Mutating a minibinder against a bacterial MPN domain-containing protein

The target is a bacterial MPN domain-containing protein, or one domain of it: MEKEKDQKLPDSKMSEIEVTYKNNKKYQEMPQIKCSADVNELLRSVWSNRMEHVEEFVLLCLNRANKLLGWIKVSSGGVTGCLVDPKVIYQVALKVNACGLILAHNHPSGNKTPSESDRALTKKLKGAGKVLDIPVLDHIILTAEDYFSFADEGIL

The starting binder has the sequence: SEAYEIIKELLKNYSLDEIIDMFIDAIEELLDDDDDDDAAFEALKAFARALKEYLQENFEYFDDDTFDFYVFRNSN

Structure prediction before any mutation:
């Protein structure tokens, strides 16, 4: 039986990888990302019901045409912060053959201003992206009512 | 390529996940040192290209069951 041809995401031979078809709309193609507003709309459609309670970190993976390949929640933290391991981000990105990344996390407090930790993480992931040729295209901070885009604000 | 052969040699003793982790560690060390070692930077980029080539030819699978990946697909 040839499993490699039919696999969408990593086979679960040693660990179980759950693949969920998320898009049940009548799309002819993968969603196209043109601007931060597109990203915000997508993120809100998939975010958990804990936007105001805990920080969660989501990675969006894009192809060479800036169409969405998929997304994954890579961290879920407590009230004081969300631990994100760059290794996990790039393991996923490499394994799904991503050509670009969008980083996203929420601030339960409602304050969309990036923390110093947010800036430092973004800088680290951007640097690794240059080596891997998988650029970080934006970092989006969500709050219940609003969002912040690193790219739009000129700090990416 | 030379980097591609190194990946195949490493696979004799390390898992793909371990190789990626070691590689990301090397990148982070390069970036943290505020070092302008162009040769190290180019070597890591060559390794990155070879690693991506290996993954594209052999597997696109994530074998860590701690993460869900949601994939958008074309209708057909």
């Amino acid at each position: 039986m040839e499993k490699e041809k039919d696999q969408k995401l990593p086979d679960s031979k040693m660990s179980e990888i759950e693949v969920t078809y998320k898009n049940n709309k009548k799309y002819q193609e993968m969603p196209q990302i043109k601007c931060s507003a597109d990203v915000n709309e997508l993120l809100r459609s998939v975010w958990s019901n804990r936007m105001e309670h805990v920080e969660e970190f989501v990675l969006l993976c894009l192809n060479r045409a800036n169409k969405l390949l998929g997304w994954i929640k890579v961290s879920s933290g407590g009230v004081t912060g969300c631990l994100v391991d760059p290794k996990v981000i790039y393991q996923v990105a490499l394994k799904v053959n991503a050509c670009g990344l969008i980083l996203a996390h929420n601030h339960p407090s409602g304050n969309k201003t990036p923390s110093e930790s947010d800036r430092a993480l973004t800088k680290k992931l951007k640097g690794a992206g240059k080596v891997l040729d998988i650029p970080v295209l934006d970092h989006i901070i969500l709050t219940a009512e609003d969002y912040f885009s690193f790219a739009d604000e000129g700090i990416l | 390529s030379e980097a591609y052969e190194i990946i195949k040699e490493l696979l004799k003793n390390y898992s793909l996940d371990e190789i990626i982790d070691m590689f990301i560690d090397a990148i982070e060390e390069l970036l943290d040192d505020d070092d302008d070692d162009d040769a190290a930077f180019e070597a890591l980029k060559a390794f990155a290209r070879a690693l991506k080539e290996y993954l594209q030819e052999n597997f696109e699978y994530f074998d860590d069951d701690t993460f869900d990946f949601y994939v958008f697909r074309n209708s057909n």

Every structure and outcome here is a computational prediction, and none comes from an assay.

The first candidate carries L31W, F67Y and N74G. Binder Leu31, in helix 2, rests on target Gly127 and Ala128, while the two loop residues have no steady partner. Does the modelled complex tighten or loosen? It loosens greatly, with no reliable pose. Tryptophan may be too bulky against the target helix, though any of the mutations could be responsible. The starting design remains the incumbent, the best so far.

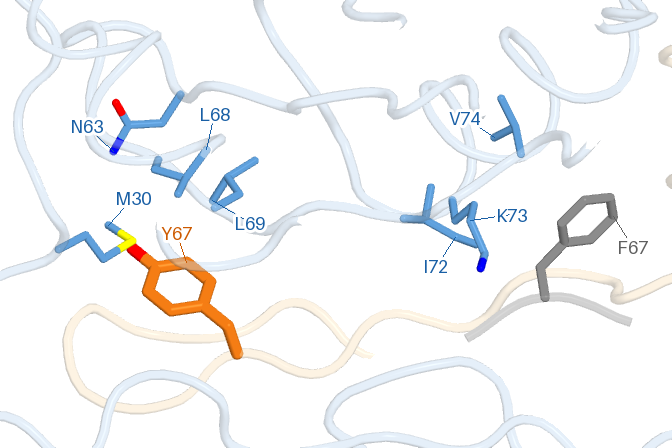
F67Y is overlaid on the earlier pose, with the old side chain gray, the new one orange and target residues, including Leu68, Leu69 and Ile72, blue. Here and below, any dashes link polar atoms that lie close in one sampled model; the text follows the consensus of the predictions, so the two can differ.

Could I20D, Q56N, F67M and F69I boost predicted affinity? Binder Ile20 packs against target Gln91 and Leu94, Gln56 hydrogen-bonds to target Asn97, and Phe67 is free. In the loop, Phe69 nestles among target Cys61, Gly70, Trp71, Val92 and Val96. No, predicted binding falls sharply, and no dependable complex forms. Adding charge at one hydrophobic contact and removing the ring from another are both plausible causes.

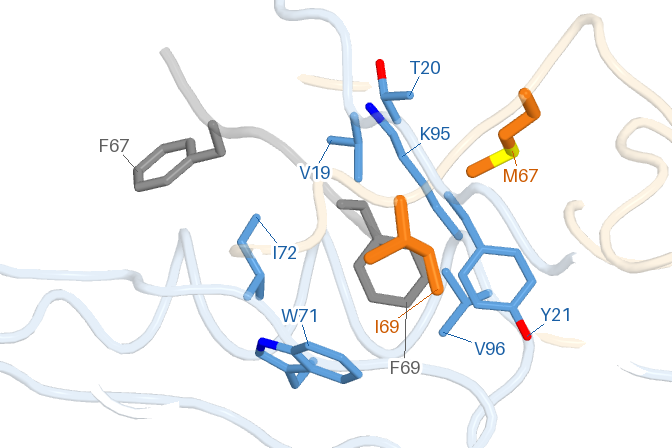
F69I and F67M are shown with target Val19, Tyr21, Trp71 and Val96.

Which way does predicted binding move with L44M, L55K, D63H and N74T? In binder helix 3, Leu44 grazes target Val131 and Leu55 sits on target Leu94; the loop positions make no lasting contact. It moves far downward, leaving the binder's placement uncertain. Lysine's charge probably suits the target leucine poorly.

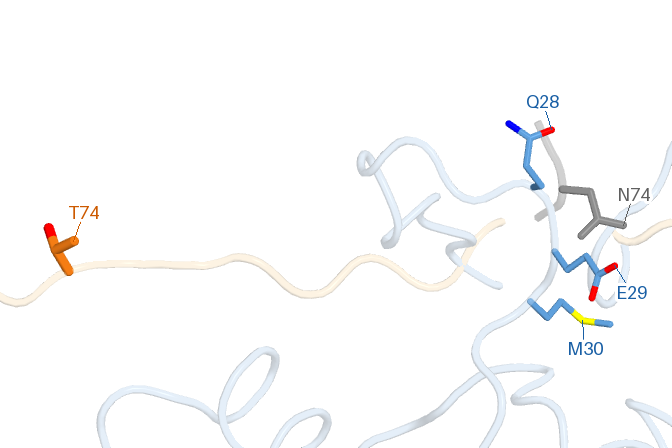
N74T is overlaid near target Gln28, Glu29 and Met30.

The next candidate alters only the binder's loop, with F62Y, F67W and N74E. Of the old residues, just Phe62 has a steady partner, target Lys95. Is the modelled complex tighter or looser? It is much looser, without a trustworthy pose. The contacts do not explain why, since both aromatic positions stay aromatic.

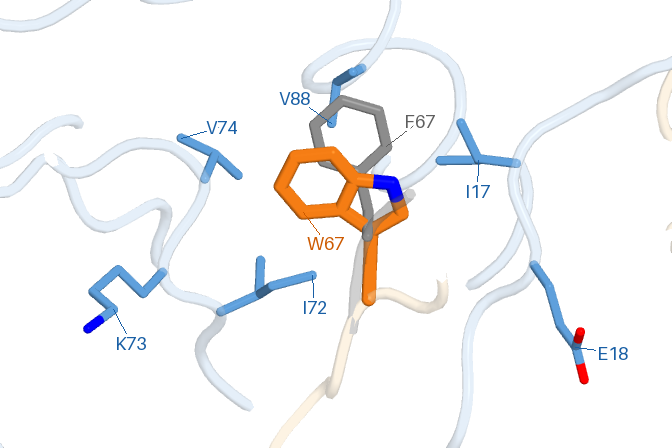
F67W is shown with target Ile17, Ile72 and Val88.

Might F62I, F67M and F72M raise predicted affinity? They replace three phenylalanines in the binder's loop, of which only Phe62 holds a contact, with target Lys95. No, binding is expected to weaken greatly, and no clear pose emerges. All three stay hydrophobic, so ring shape may matter somewhere in this stretch.

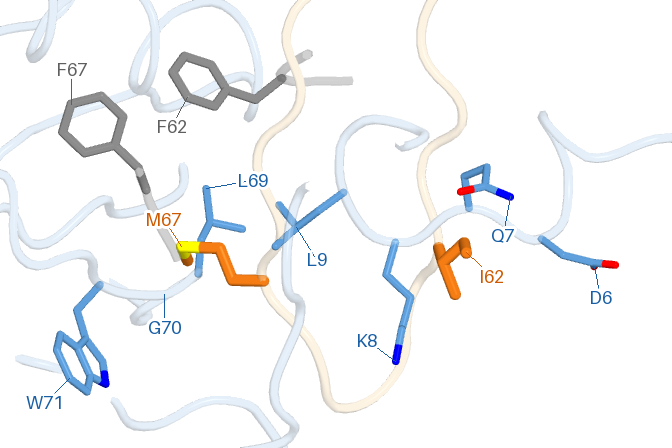
F67M and F62I are overlaid near target Gln7, Leu9 and Trp71.

Where does predicted binding go with D25F, D32S and F72L? In binder helix 2, Asp25 forms a salt bridge with target Lys87 and Asp32 brushes target Lys124, while Phe72 in the loop is unengaged. It goes steeply down, and the binder finds no settled position. Removing two acids that face lysines could cost electrostatic attraction.

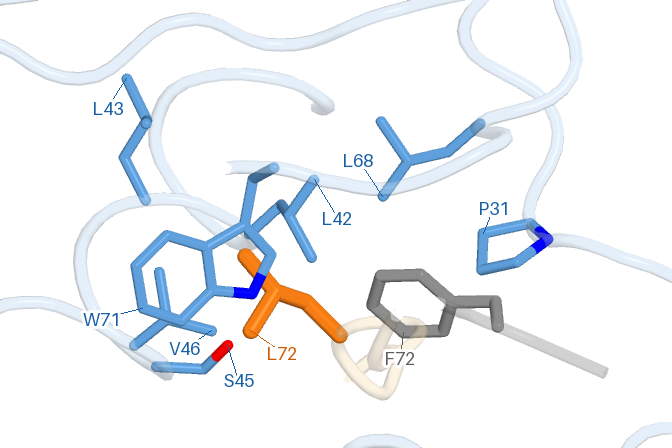
F72L is overlaid near target Pro31, Leu42 and Leu68.

Do A48I, Y61E, Y70W and F72W tighten or loosen the modelled complex? Binder Ala48, in helix 3, meets target Leu132. In the loop, Tyr61 grazes target Lys95, Tyr70 lies on target Lys22, and Phe72 has no steady partner. They loosen it, and the pose shifts. Binder Ile48 keeps its contact, but Glu61 finds none, both tryptophans only skim the surface, and Phe23 leaves target Leu132. New contacts elsewhere, including binder Glu28 with target Lys124, apparently fail to compensate.

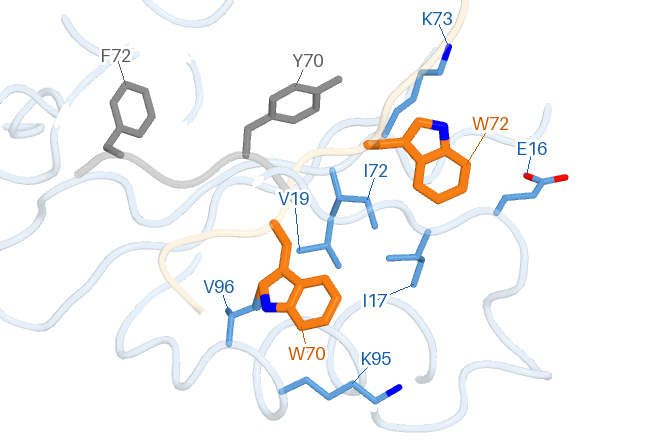
F72W and Y70W are shown near target Ile17, Val19 and Ile72, with the old binder overlaid on the new pose.

Could L55H, Y61R, D65H and S75Y improve predicted binding? Binder Leu55 covers target Leu94 and Tyr61 lightly touches target Lys95; the other two, both in the loop, hold nothing. No, it drops a long way, with no credible pose. Histidine may be too polar for the leucine, and arginine could be repelled by the lysine.

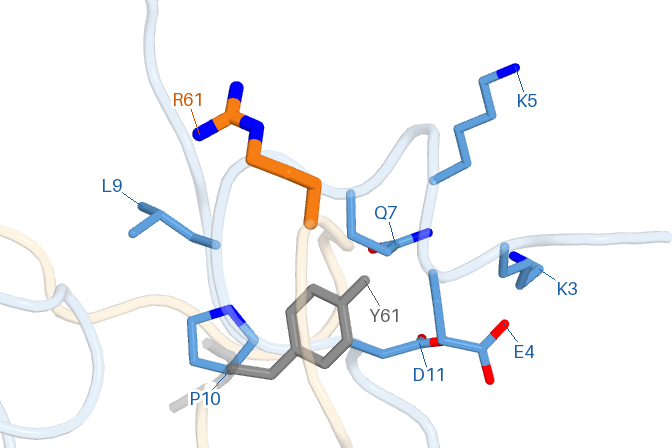
Y61R is overlaid near target Lys5, Gln7 and Leu9.

In which direction do L55G, D64W and D65L push predicted binding? The binder's two loop aspartates lack steady contacts, and Leu55 again has target Leu94 as its partner. They push it far down, and the complex is poorly defined. Glycine offers no side chain to pack and tends to destabilize helices, either of which could hurt.

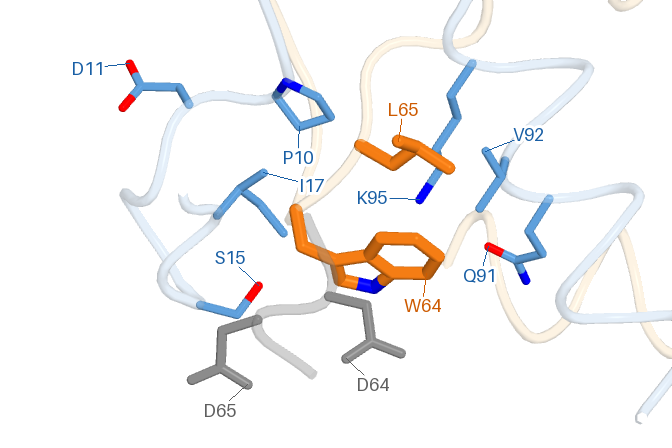
D65L and D64W are overlaid near target Ile17, Gln91 and Lys95.

Does the modelled complex tighten or loosen with I24L, L55I and T66P? Binder Ile24, in helix 2, lies against target Lys87 and Tyr90, Leu55 is on target Leu94, and Thr66 is free in the loop. It tightens, and this candidate becomes the incumbent with all three mutations. Binder Leu24 and Ile55 keep the same partners, and Pro66 has none. The pose shifts, so that binder Glu28 gains a salt bridge with target Lys124 while Asp21 stops packing on target Lys87. Reshaping hydrophobic side chains may seat the helices better, or proline may stiffen the loop; the effects cannot be separated.

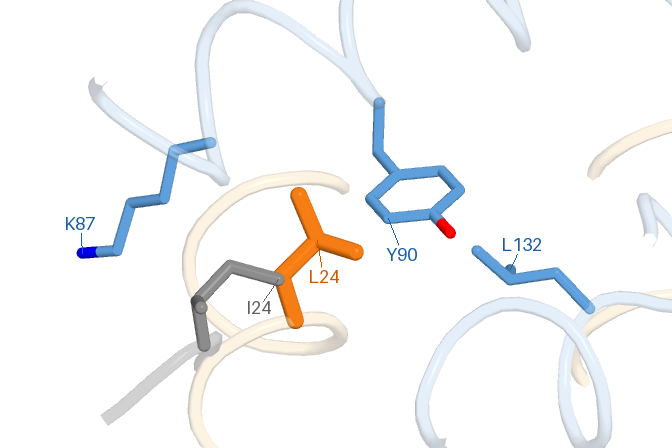
I24L is shown with target Lys87, Tyr90 and Leu132.

Can I55D, F62S and V71K boost the new incumbent's predicted affinity? Binder Ile55 packs against target Leu94, Phe62 now lacks a steady partner, and Val71 brushes target Glu18 and Thr20. No, predicted binding falls heavily, and no firm pose remains. Aspartate is a likely culprit, because burying its charge against leucine is costly.

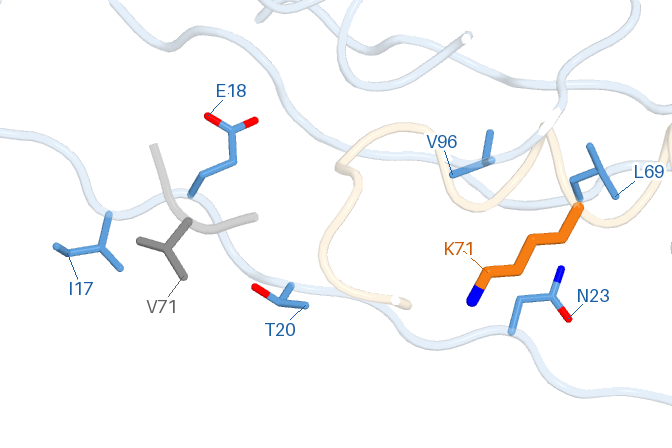
V71K is overlaid near target Ile17, Glu18 and Thr20.

Which way does predicted binding move with D25A, E28A, K45W and Q56I? Binder Asp25 and Glu28 form salt bridges with target Lys87 and Lys124, respectively. In helix 3, Lys45 leans on target Val131 and Gln56 on target Asn97. It moves sharply downward, with no convincing pose. Alanine can replace neither the charge nor the reach of the acids, and tryptophan may crowd the valine.

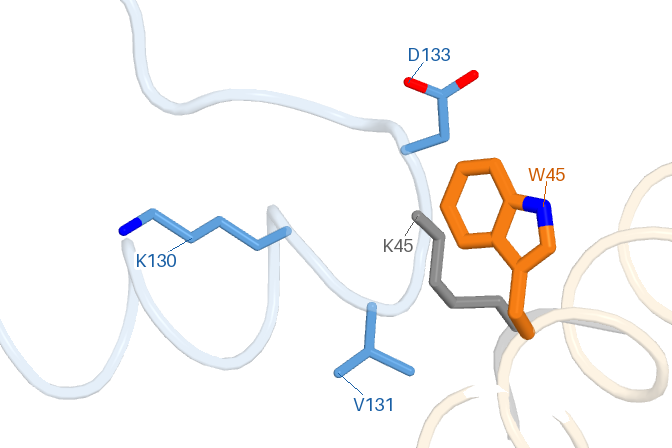
K45W is overlaid near target Lys130, Val131 and Asp133.

Is the modelled complex tighter or looser with D21E, L31E, L51F and F69L? Binder Asp21 hydrogen-bonds to target Gln91, Leu31 rests on target Gly127 and Ala128, and Leu51 grazes target Leu94. Phe69 fills the hydrophobic site around target Trp71, Val92 and Val96. It is far looser. The pose shifts and all four new residues make only glancing contact, with binder Leu69 no longer reaching those valines. Binder Asp17 also loses its bonds to target Gln91 and Lys95. As with isoleucine earlier, a smaller side chain may be unable to stand in for the ring at 69.

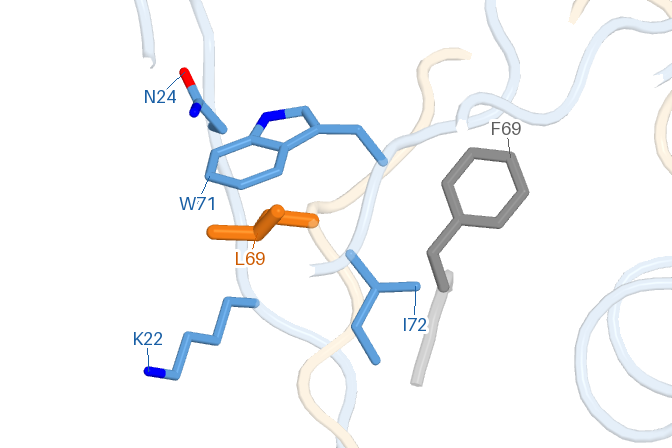
F69L is shown near target Lys22, Trp71 and Ile72, with the old binder overlaid on the new pose.

Could D17E, L24M, L44R and K52L strengthen predicted binding? Binder Asp17 has a backbone hydrogen bond with target Gln91 and a salt bridge with target Lys95. Leu24 meets target Lys87 and Tyr90, and Leu44 brushes target Val131. Lys52 lies across target Leu94 and hydrogen-bonds to the backbone of target Leu132. No, it weakens drastically, and the pose is unreliable. Leucine cannot make that lysine's hydrogen bond, which is one possible reason among several.

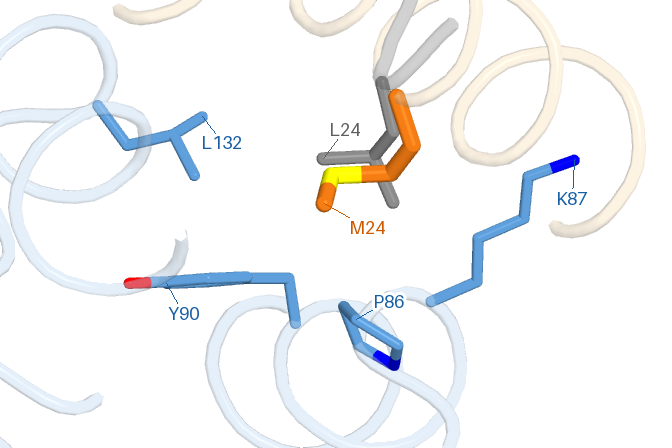
L24M is overlaid near target Pro86, Lys87 and Tyr90.

Where does predicted binding go with D17S, E28F, R73L and N74G? In binder helix 2, Asp17 and Glu28 form salt bridges with target Lys95 and Lys124, respectively, while the two loop residues are unengaged. It goes up, and all four mutations pass into the new incumbent. Binder Ser17 keeps the backbone bond with target Gln91 and hydrogen-bonds to target Lys95. Phe28 spreads across target Pro86, Lys87, Lys124 and Ala128, and Leu73 and Gly74 brush target Gln28. In the shifted pose, binder Asp21 trades its bond to target Gln91 for a salt bridge with target Lys87. The ring's broad packing, which includes the lysines' hydrocarbon stems, may outweigh the lost charge pairs, although no candidate tests it alone.

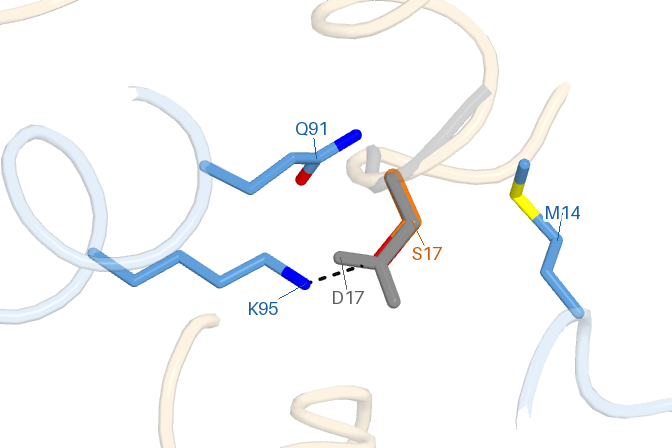
D17S is shown with target Met14, Gln91 and Lys95, with the old binder overlaid on the new pose.

Do L31F, I55A, D68L and V71I tighten or loosen this modelled complex? Binder Leu31 sits on target Gly127 and Ile55 on target Leu94. In the loop, Asp68 grazes target Thr20 and Ile72, and Val71 packs against target Tyr21. They loosen it greatly. The pose shifts: binder Phe31 adds target Val131 and Ile71 moves to target Val19, but Ala55 and Leu68 make only faint contact. Binder Phe67 also loses the hold it had acquired on target Ile17 and Val88. Alanine is probably too short, and the displaced loop may add to the cost.

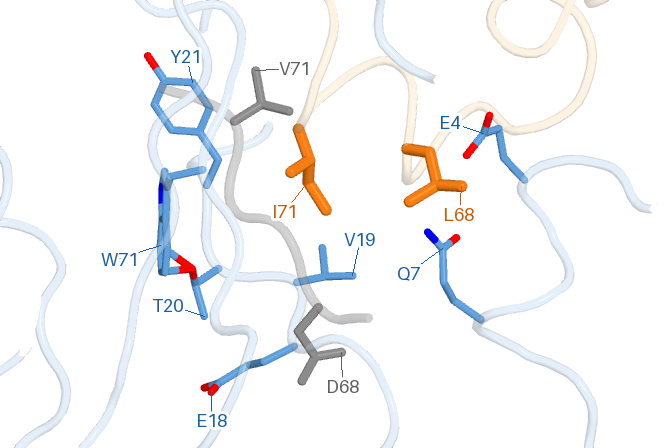
V71I and D68L are shown with target Gln7, Val19 and Tyr21.

Might F23V, K52A and I55T boost predicted affinity? Binder Phe23 packs against target Leu132 and Ile55 against target Leu94. Lys52 touches target Leu94 and Ile134 and hydrogen-bonds to the backbone of target Leu132 and Asp133. No, binding is expected to be far weaker. Binder Thr55 still reaches target Leu94, but Ala52 scarcely does, Val23 has no steady partner, and Ala48 loses target Leu132. Stripping both packing and hydrogen bonds from around target Leu132 probably explains much of the loss.

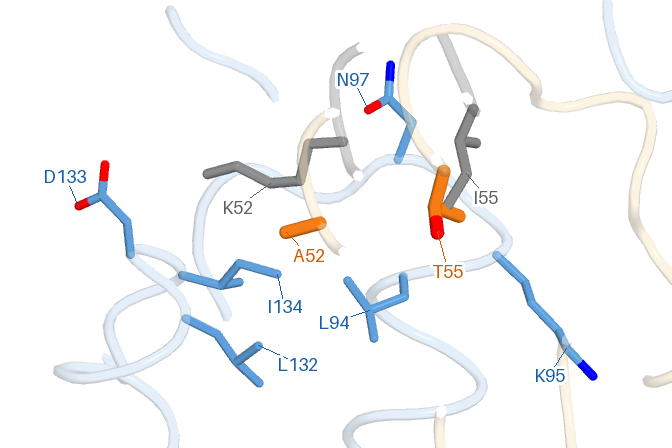
K52A and I55T are shown with target Leu94, Leu132, Asp133 and Ile134.

The best design overall carries D17S, I24L, E28F, L55I, T66P, R73L and N74G, and is predicted to bind better than the start, with a confidently modelled interface. Its sequence is: SEAYEIIKELLKNYSLSEIIDMFLDAIFELLDDDDDDDAAFEALKAFARALKEYIQENFEYFDDDPFDFYVFLGSN

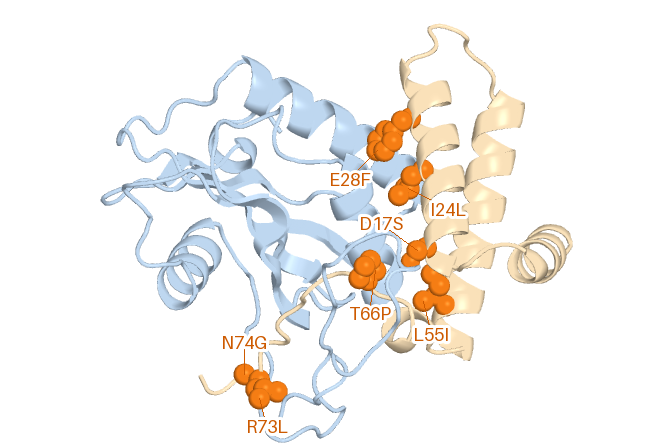
The final complex has the target in pale blue, the binder in pale orange and the side chains that differ from the start as orange spheres.

The predictions favor a binder that covers two target helices with hydrophobic side chains: Ile20 and Ile55 on target Leu94, Leu24 on target Tyr90, Phe23 and Ile27 on target Leu132, and Phe28 between target Pro86 and Ala128. Polar partners border this surface, with binder Ser17 at target Lys95, Asp21 and Asp25 at target Lys87, and Lys52 reaching the target backbone at Leu132 and Asp133. In the binder's loop, the predictions favor aromatic rings: Phe69 among target Trp71, Val92 and Val96, flanked by Phe67 and Phe72, while Tyr70 and Phe72 pair through their backbones with a target strand.

They disfavor charged, polar or tiny residues at binder position 55, replacing the loop phenylalanines, shortening Phe23 or Lys52, and swapping Leu31 for a ring or an acid. Because every candidate combines mutations, each of these preferences is an inference.